A minibinder against an SCP2 domain

The target was an SCP2 sterol-binding domain-containing protein from Anaerolinea sp., and the starting design was a 72-residue minibinder.

Target sequence: MQEPEKNRITQILLQAFQPEKAGAIKAVIQVELSGMNGGNYYLRIENGHLEGGEGRVEKPHLTLVSDMQTLMDILQKKSDPMNAFFQGRLQVKG

Starting design: MSRKTLEFYEAMRRFLRENGIDIDVDVDVDGDDAREGARELLLFIRLRIYYIMMPEEKRRRLERLMERLRRQ

Computed backbone of the complex, before any changes:
Amino acid sequence: MQEPEKNRITQILLQAFQPEKAGAIKAVIQVELSGMNGGNYYLRIENGHLEGGEGRVEKPHLTLVSDMQTLMDILQKKSDPMNAFFQGRLQVKG
Amino acid sequence: MSRKTLEFYEAMRRFLRENGIDIDVDVDVDGDDAREGARELLLFIRLRIYYIMMPEEKRRRLERLMERLRRQ
Repeated sequence: MQEPEKNRITQILLQAFQPEKAGAIKAVIQVELSGMNGGNYYLRIENGHLEGGEGRVEKPHLTLVSDMQTLMDILQKKSDPMNAFFQGRLQVKG
Repeated sequence: MSRKTLEFYEAMRRFLRENGIDIDVDVDVDGDDAREGARELLLFIRLRIYYIMMPEEKRRRLERLMERLRRQ
């Protein structure tokens, strides 16, 4: 019945997306998640719209790297992304 | 959201405004909305996008500010 984690991750972000806060951003973000049930996901922001899916994109503007647990901790408010970044649990390339 | 994270967001907003980017960093830290964690991640992503779009000299200044705040 339910798709793998990719549908939940992108669905959660799509449901939380606030078009009025996107400004004029036009960017493609690659998300690389390691560990059990990890994978590659992308987000595309343009014209106040967010879309996302599974897979790798050719030329992302930004790449986020973490394990799945760190991402889930952030989404569940057990950690915040700025703190995870400073601790090295969330890495940023771009 | 931790108090240190709030201080980072405010410092970031001030820095970006000084460089011509006015961004809304208001996040409800006491909200019970199940999507608040995802909103924080999306804010982090937006802040990073603005960071990579600025000239390298300004990016390095922001990096030094963030590192100083982290070490406090």

The binder's second helix lay along a largely hydrophobic surface, presenting L42, F44, I45 and I49 to target residues that included L13, F17, I29, L64 and F85. Its first and third helices covered the target's M82 and F86, while an acidic loop reached the target's K21. All structures were computed, and every change in binding reflects a model's assessment of the interface rather than a measurement. Each trial edited the binder and was compared with the best design so far, the incumbent.

The first trial was D24E/R39Y. D24 had formed a salt bridge with the target's K21, and R39 had grazed its A16 and Q18. The predicted effect on binding was unfavorable. E24 kept the bridge, and Y39 met Q18 and hydrogen-bonded to K21, but the binder's D26 and R46 lost their backbone hydrogen bonds with K21. The new contacts may have displaced better ones.

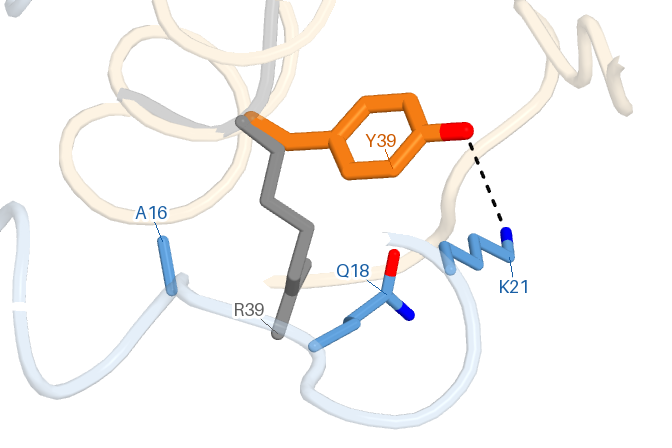
R39Y beside target A16, Q18 and K21, with the old side chain gray, the new one orange and target residues blue. These views use one predicted model apiece and draw its polar contacts as dashes; the text goes by what most predictions agree on, which may be fewer bonds.

Next came Y9E/G37Q/F44Q/Y50R. On the target, Y9 had touched M82, G37 had skirted I74, L75 and K77, F44 had nestled among P81, M82, F85, L90 and V92, and Y50 had met I25. Put simply, the variant was predicted to stick far less tightly. It could not be placed reliably. Polar groups in hydrophobic surroundings, especially at 44, were a plausible cause, though no edit was isolated.

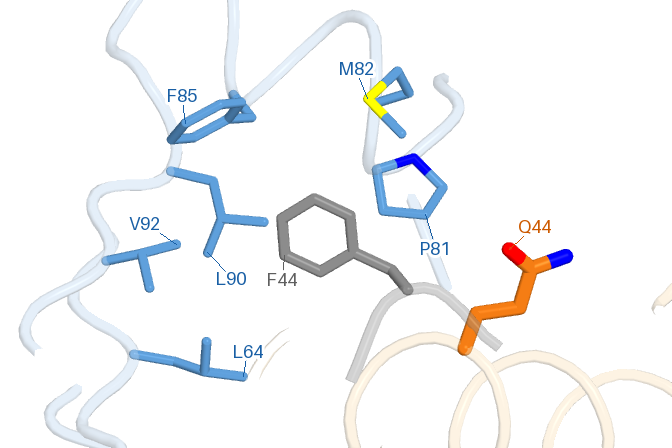
F44Q, laid onto the earlier pose, among target L64, P81, M82, F85, L90 and V92.

D24W/R39T replaced the aspartate paired with the target's K21 and the arginine near its A16 and Q18. Predicted engagement waned sharply, and no dependable binding geometry emerged. Tryptophan could not supply the salt bridge, and threonine is a poor helix former, so either might have contributed.

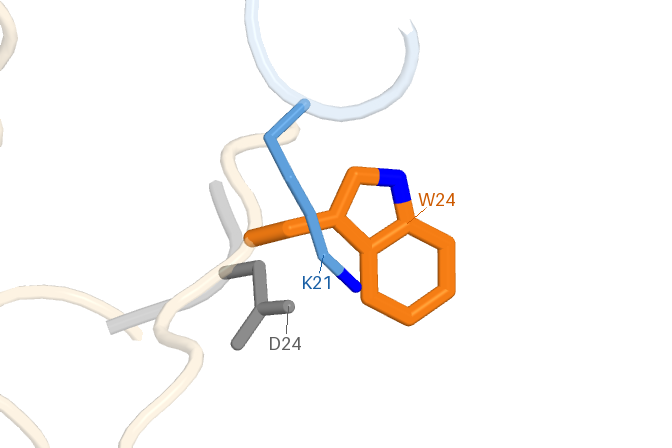
D24W beside target K21.

In A38S/L42M, the original alanine had brushed the target's I12, L13, A16 and L75, and the leucine had rested against its L13, A16 and F17. The computed verdict on binding was strongly unfavorable, with the binder's position left uncertain. This nonpolar patch may have had little tolerance for a hydroxyl, a longer and more flexible chain, or both.

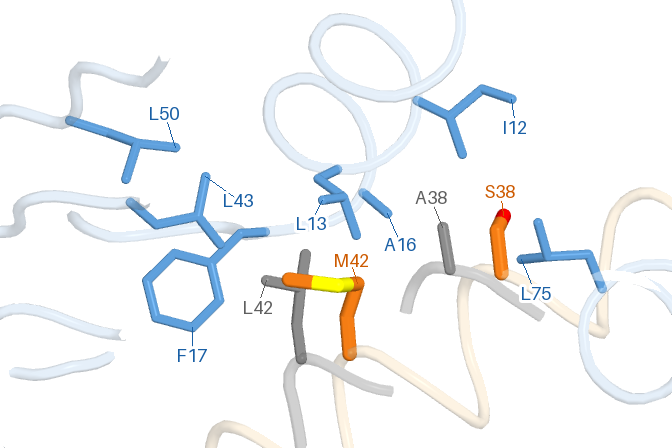
A38S/L42M near target I12, L13, A16, F17 and L75.

T5S/L41F altered a threonine hydrogen-bonded to the target's D80 and a leucine loosely surrounded by its L13, L64, L71, I74, L75 and P81. The variant was expected to stick about as tightly as before. S5 kept the hydrogen bond and touched M82, while F41 pressed against all those neighbors except P81. The pocket apparently had room for a ring, but the fuller packing brought no net gain.

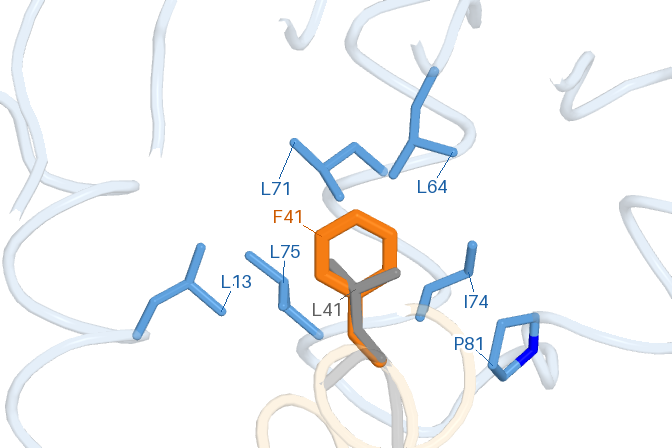
L41F among target L13, L64, L71, I74, L75 and P81.

M12Y/G37A changed a methionine with no lasting target contact and the glycine near the target's I74, L75 and K77. Modelled engagement intensified. Y12 reached the target's M82, A37 settled against L75, and the binder's D33 gained a salt bridge with K77. Alanine may have steadied the helix while filling a small gap, although tyrosine could equally have helped. Both edits entered the incumbent.

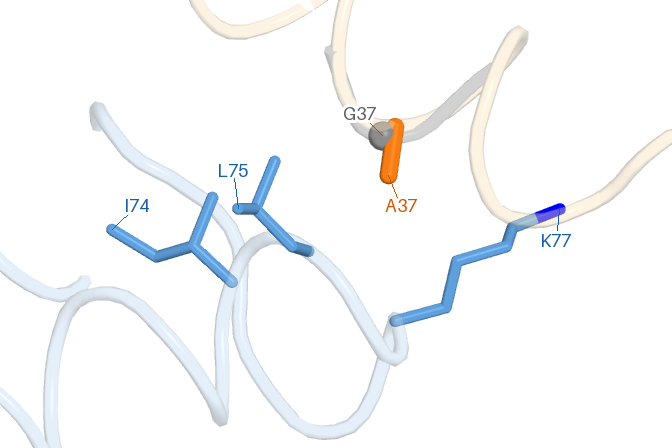
G37A beside target I74, L75 and K77.

R39A/I45K followed. R39 had leaned on the target's Q18, and I45 on its strand residues I29 and L64. The predicted effect on binding was strongly unfavorable, and the model found no convincing arrangement. Burying a lysine among nonpolar side chains is costly and was the likelier cause, though the arginine was lost too.

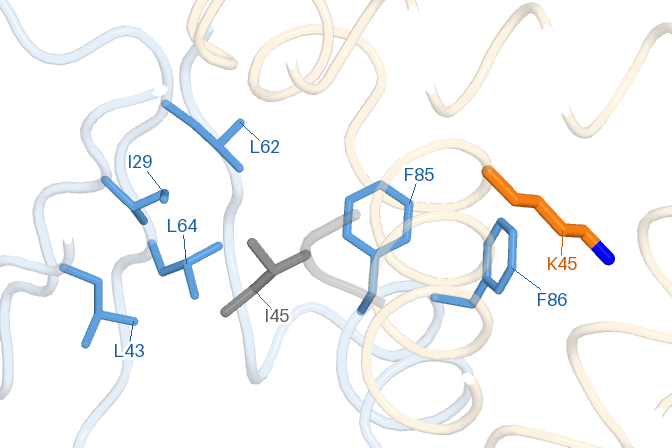
I45K, laid onto the earlier pose, near target I29, L43, L62, L64, F85 and F86.

In F8Y/A34L, the phenylalanine had covered the target's M82 and F86, while the alanine had scarcely reached its I12 and L75. Put simply, the pair was predicted to make the binder stick more tightly. Y8 preserved the ring's contacts, and L34 now lay firmly against I12 and L75, though the binder's A38 lost touch with I12. Leucine's longer reach offered a reasonable explanation, without excluding a part for tyrosine. Both edits were carried forward.

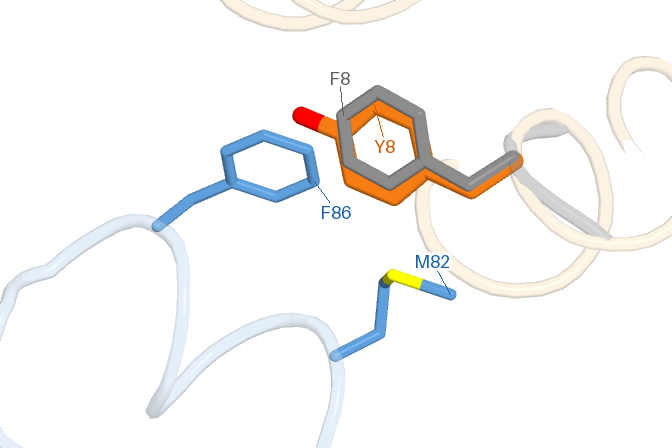
F8Y against target M82 and F86.

D24V/F44Y revisited the salt bridge to the target's K21 and the ring seated among its P81, M82, F85, L90 and V92. Predicted engagement waned. V24 made no stable contact, although the binder's D26 exchanged its backbone hydrogen bond to K21 for a salt bridge. Y44 kept the same neighbors, and the binder's D33 lost its bridge to K77. A hydroxyl in a hydrophobic pocket, the missing aspartate, or both could have been responsible.

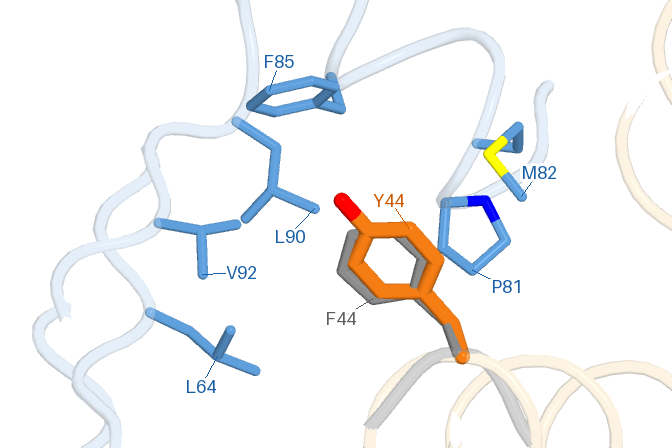
F44Y among target L64, P81, M82, F85, L90 and V92.

L34M/A37K/I45T/R48K ran along the second helix. On the target, L34 had touched I12 and L75, A37 had touched L75 and K77, I45 had met I29 and L64, and R48 had met L62 and V92. The call on predicted binding was strongly unfavorable, and no trustworthy complex formed in the model. Lysine near the target's K77 and a polar residue at 45 were both plausible liabilities.

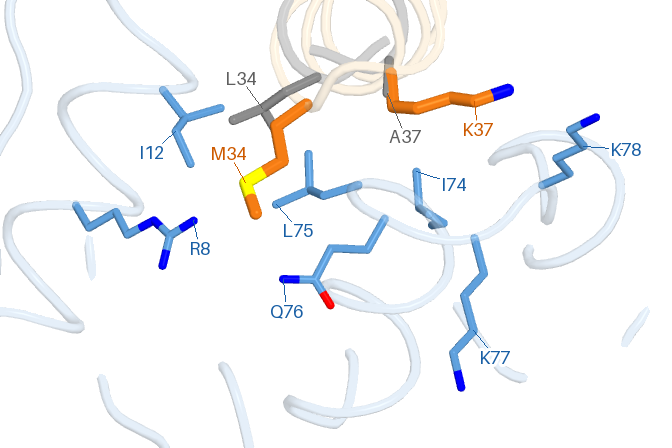
L34M/A37K near target R8, I12, I74, L75 and K77.

E36V/E40Q removed two negative charges. E36 had paired with the target's K77, while E40 had rested on its P81, close to the like-charged D80. The binder was expected to stick much as before, and the incumbent stayed. V36 only skimmed K77, and Q40 retained P81. Either the salt bridge mattered little, or relief of repulsion near D80 offset its loss.

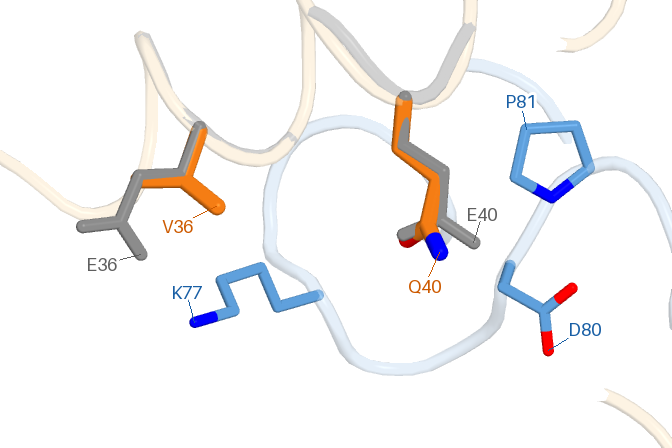
E36V/E40Q beside target K77, D80 and P81.

In T5S/I23V/V25I/I49L, T5 had hydrogen-bonded to the target's D80, the binder's I23 and V25 had made no consistent target contact, and I49 had lain on the target's I25, A27 and I29. Computed engagement intensified. L49 traded I29 for L62, the binder's S2 joined S5 in bonding to D80, and the edited loop residues stayed clear of the target. Leucine may have fitted the strands better, or the loop may have helped indirectly. All four edits joined the incumbent.

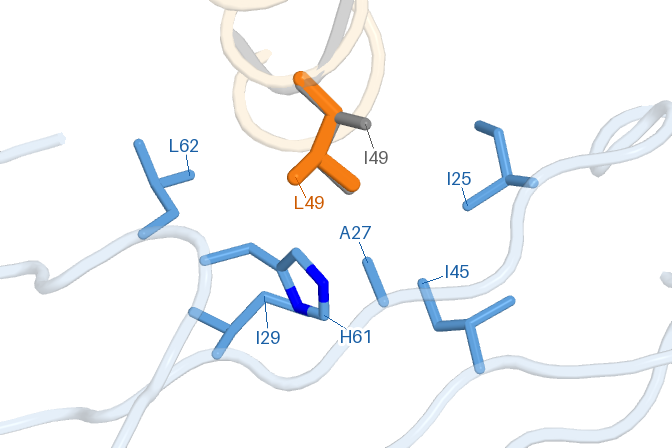
I49L near target I25, A27, I29, H61 and L62.

D24P/R35L/Y50H/L69I came next. D24 had paired with the target's K21, R35 had touched its A16, and Y50 its I25, while L69 had no regular partner on the target. The predicted effect on binding was strongly unfavorable. P24 lost K21, L35 added the target's Q15, H50 kept its contact, and I69 remained uninvolved. The lost bridge and proline's constraint on the loop were possible causes.

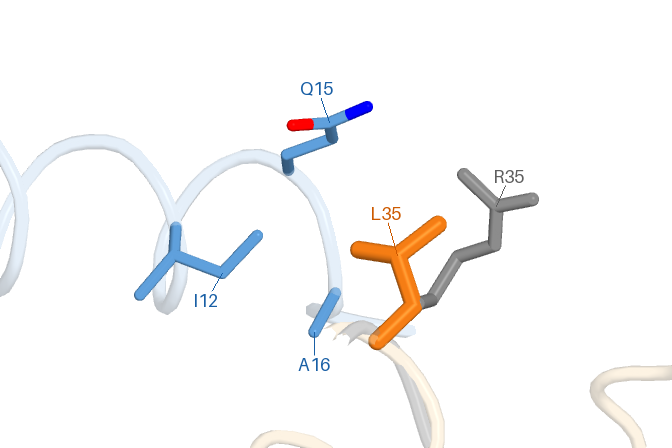
R35L beside target I12, Q15 and A16.

D30E/R48M changed a loop aspartate that had stayed off the target and the arginine lying across the target's L62 and V92. Put simply, the variant was predicted to stick far less tightly. E30 remained unengaged, and M48 kept both neighbors. The binder's A37 slipped from the target's K77, but other contacts were gained, so the contacts did not explain so large a decline.

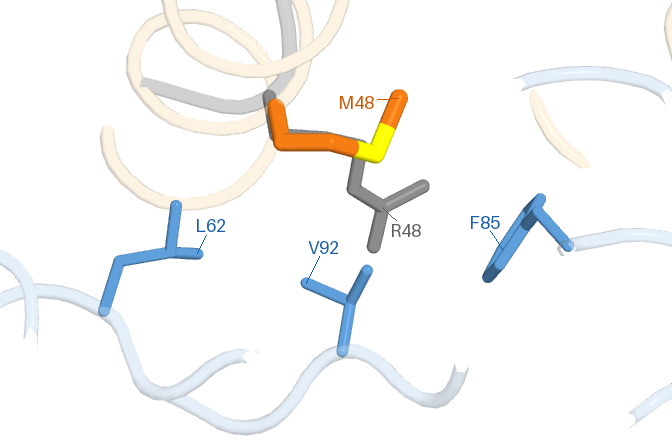
R48M beside target L62, F85 and V92.

V29L/R48M combined the same replacement over the target's L62 and V92 with an edit to a loop valine that had no persistent target contact. Modelled engagement fell steeply. L29 stayed clear and M48 added the target's F85, while the binder's D28 lost its polar links to Q18 and K21. The shared edit cast suspicion on methionine, but each trial had also altered the loop.

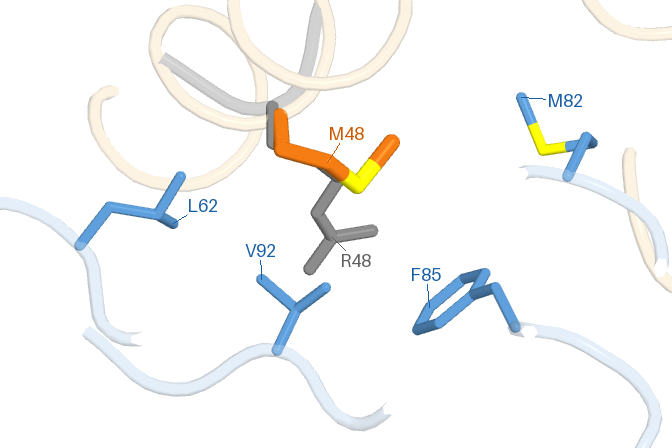
R48M beside target L62, M82, F85 and V92.

In Y9F/E36K, the tyrosine had rested on the target's M82 and the glutamate had paired with its K77. The computed verdict on binding was strongly unfavorable. F9 kept M82, K36 hardly reached K77, and the binder's E40 took up the salt bridge. Since valine at 36 had been tolerated alongside E40Q, a positive charge near K77 seemed a likelier problem than the lost pairing, although Y9F may have contributed.

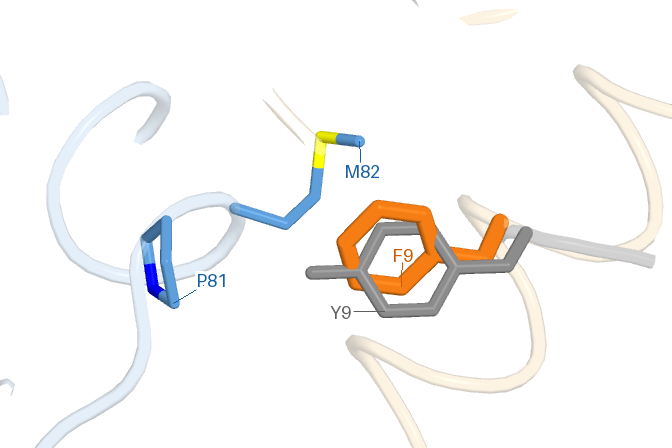
Y9F beside target P81 and M82.

R48M/I52Y changed the arginine over the target's L62 and V92 and the isoleucine against its H61 and G94. The variant was predicted to stick about as tightly as the incumbent, which was retained. M48 kept its neighbors, and Y52 spread across L62, V92 and G94. Methionine at 48 was therefore not always costly: the ring may have compensated for it, or the earlier loop edits may have caused those declines.

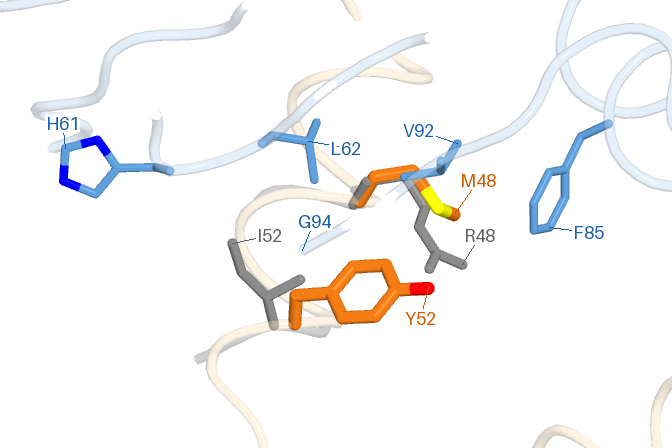
R48M/I52Y beside target H61, L62, F85, V92 and G94.

The best design overall carried T5S/F8Y/M12Y/I23V/V25I/A34L/G37A/I49L. Its predicted binding was far better than the starting design's, and its interface was modelled with confidence.

Final design: MSRKSLEYYEAYRRFLRENGIDVDIDVDVDGDDLREAARELLLFIRLRLYYIMMPEEKRRRLERLMERLRRQ

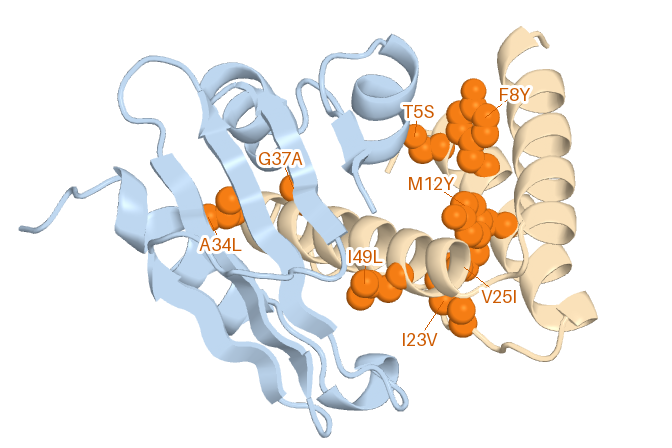
The final complex, with the target pale blue, the binder pale orange and side chains that differ from the start as orange spheres.

For this target, the predictions favored a helix with a hydrophobic face: leucine at binder position 42 against the target's L13, A16 and F17, phenylalanine at 44 in the pocket around F85, isoleucine at 45 on I29 and L64, and leucine at 49 on the neighboring strands. Leucine at 34 and alanine at 37 suited the patch around the target's L75, and aromatic rings at 8 and 9 covered its M82. Around that core, the favored design kept aspartate at 24 for the target's K21, serines at 2 and 5 for its D80, and arginine at 48 over its L62 and V92.

The predictions disfavored variants with polar groups at binder positions 38, 44 or 45, lysine at 36 or 37 near the target's K77, or any tested replacement of D24. Because edits always came in combination, these preferences remained inferences, and added contacts alone did not reliably signal better predicted binding.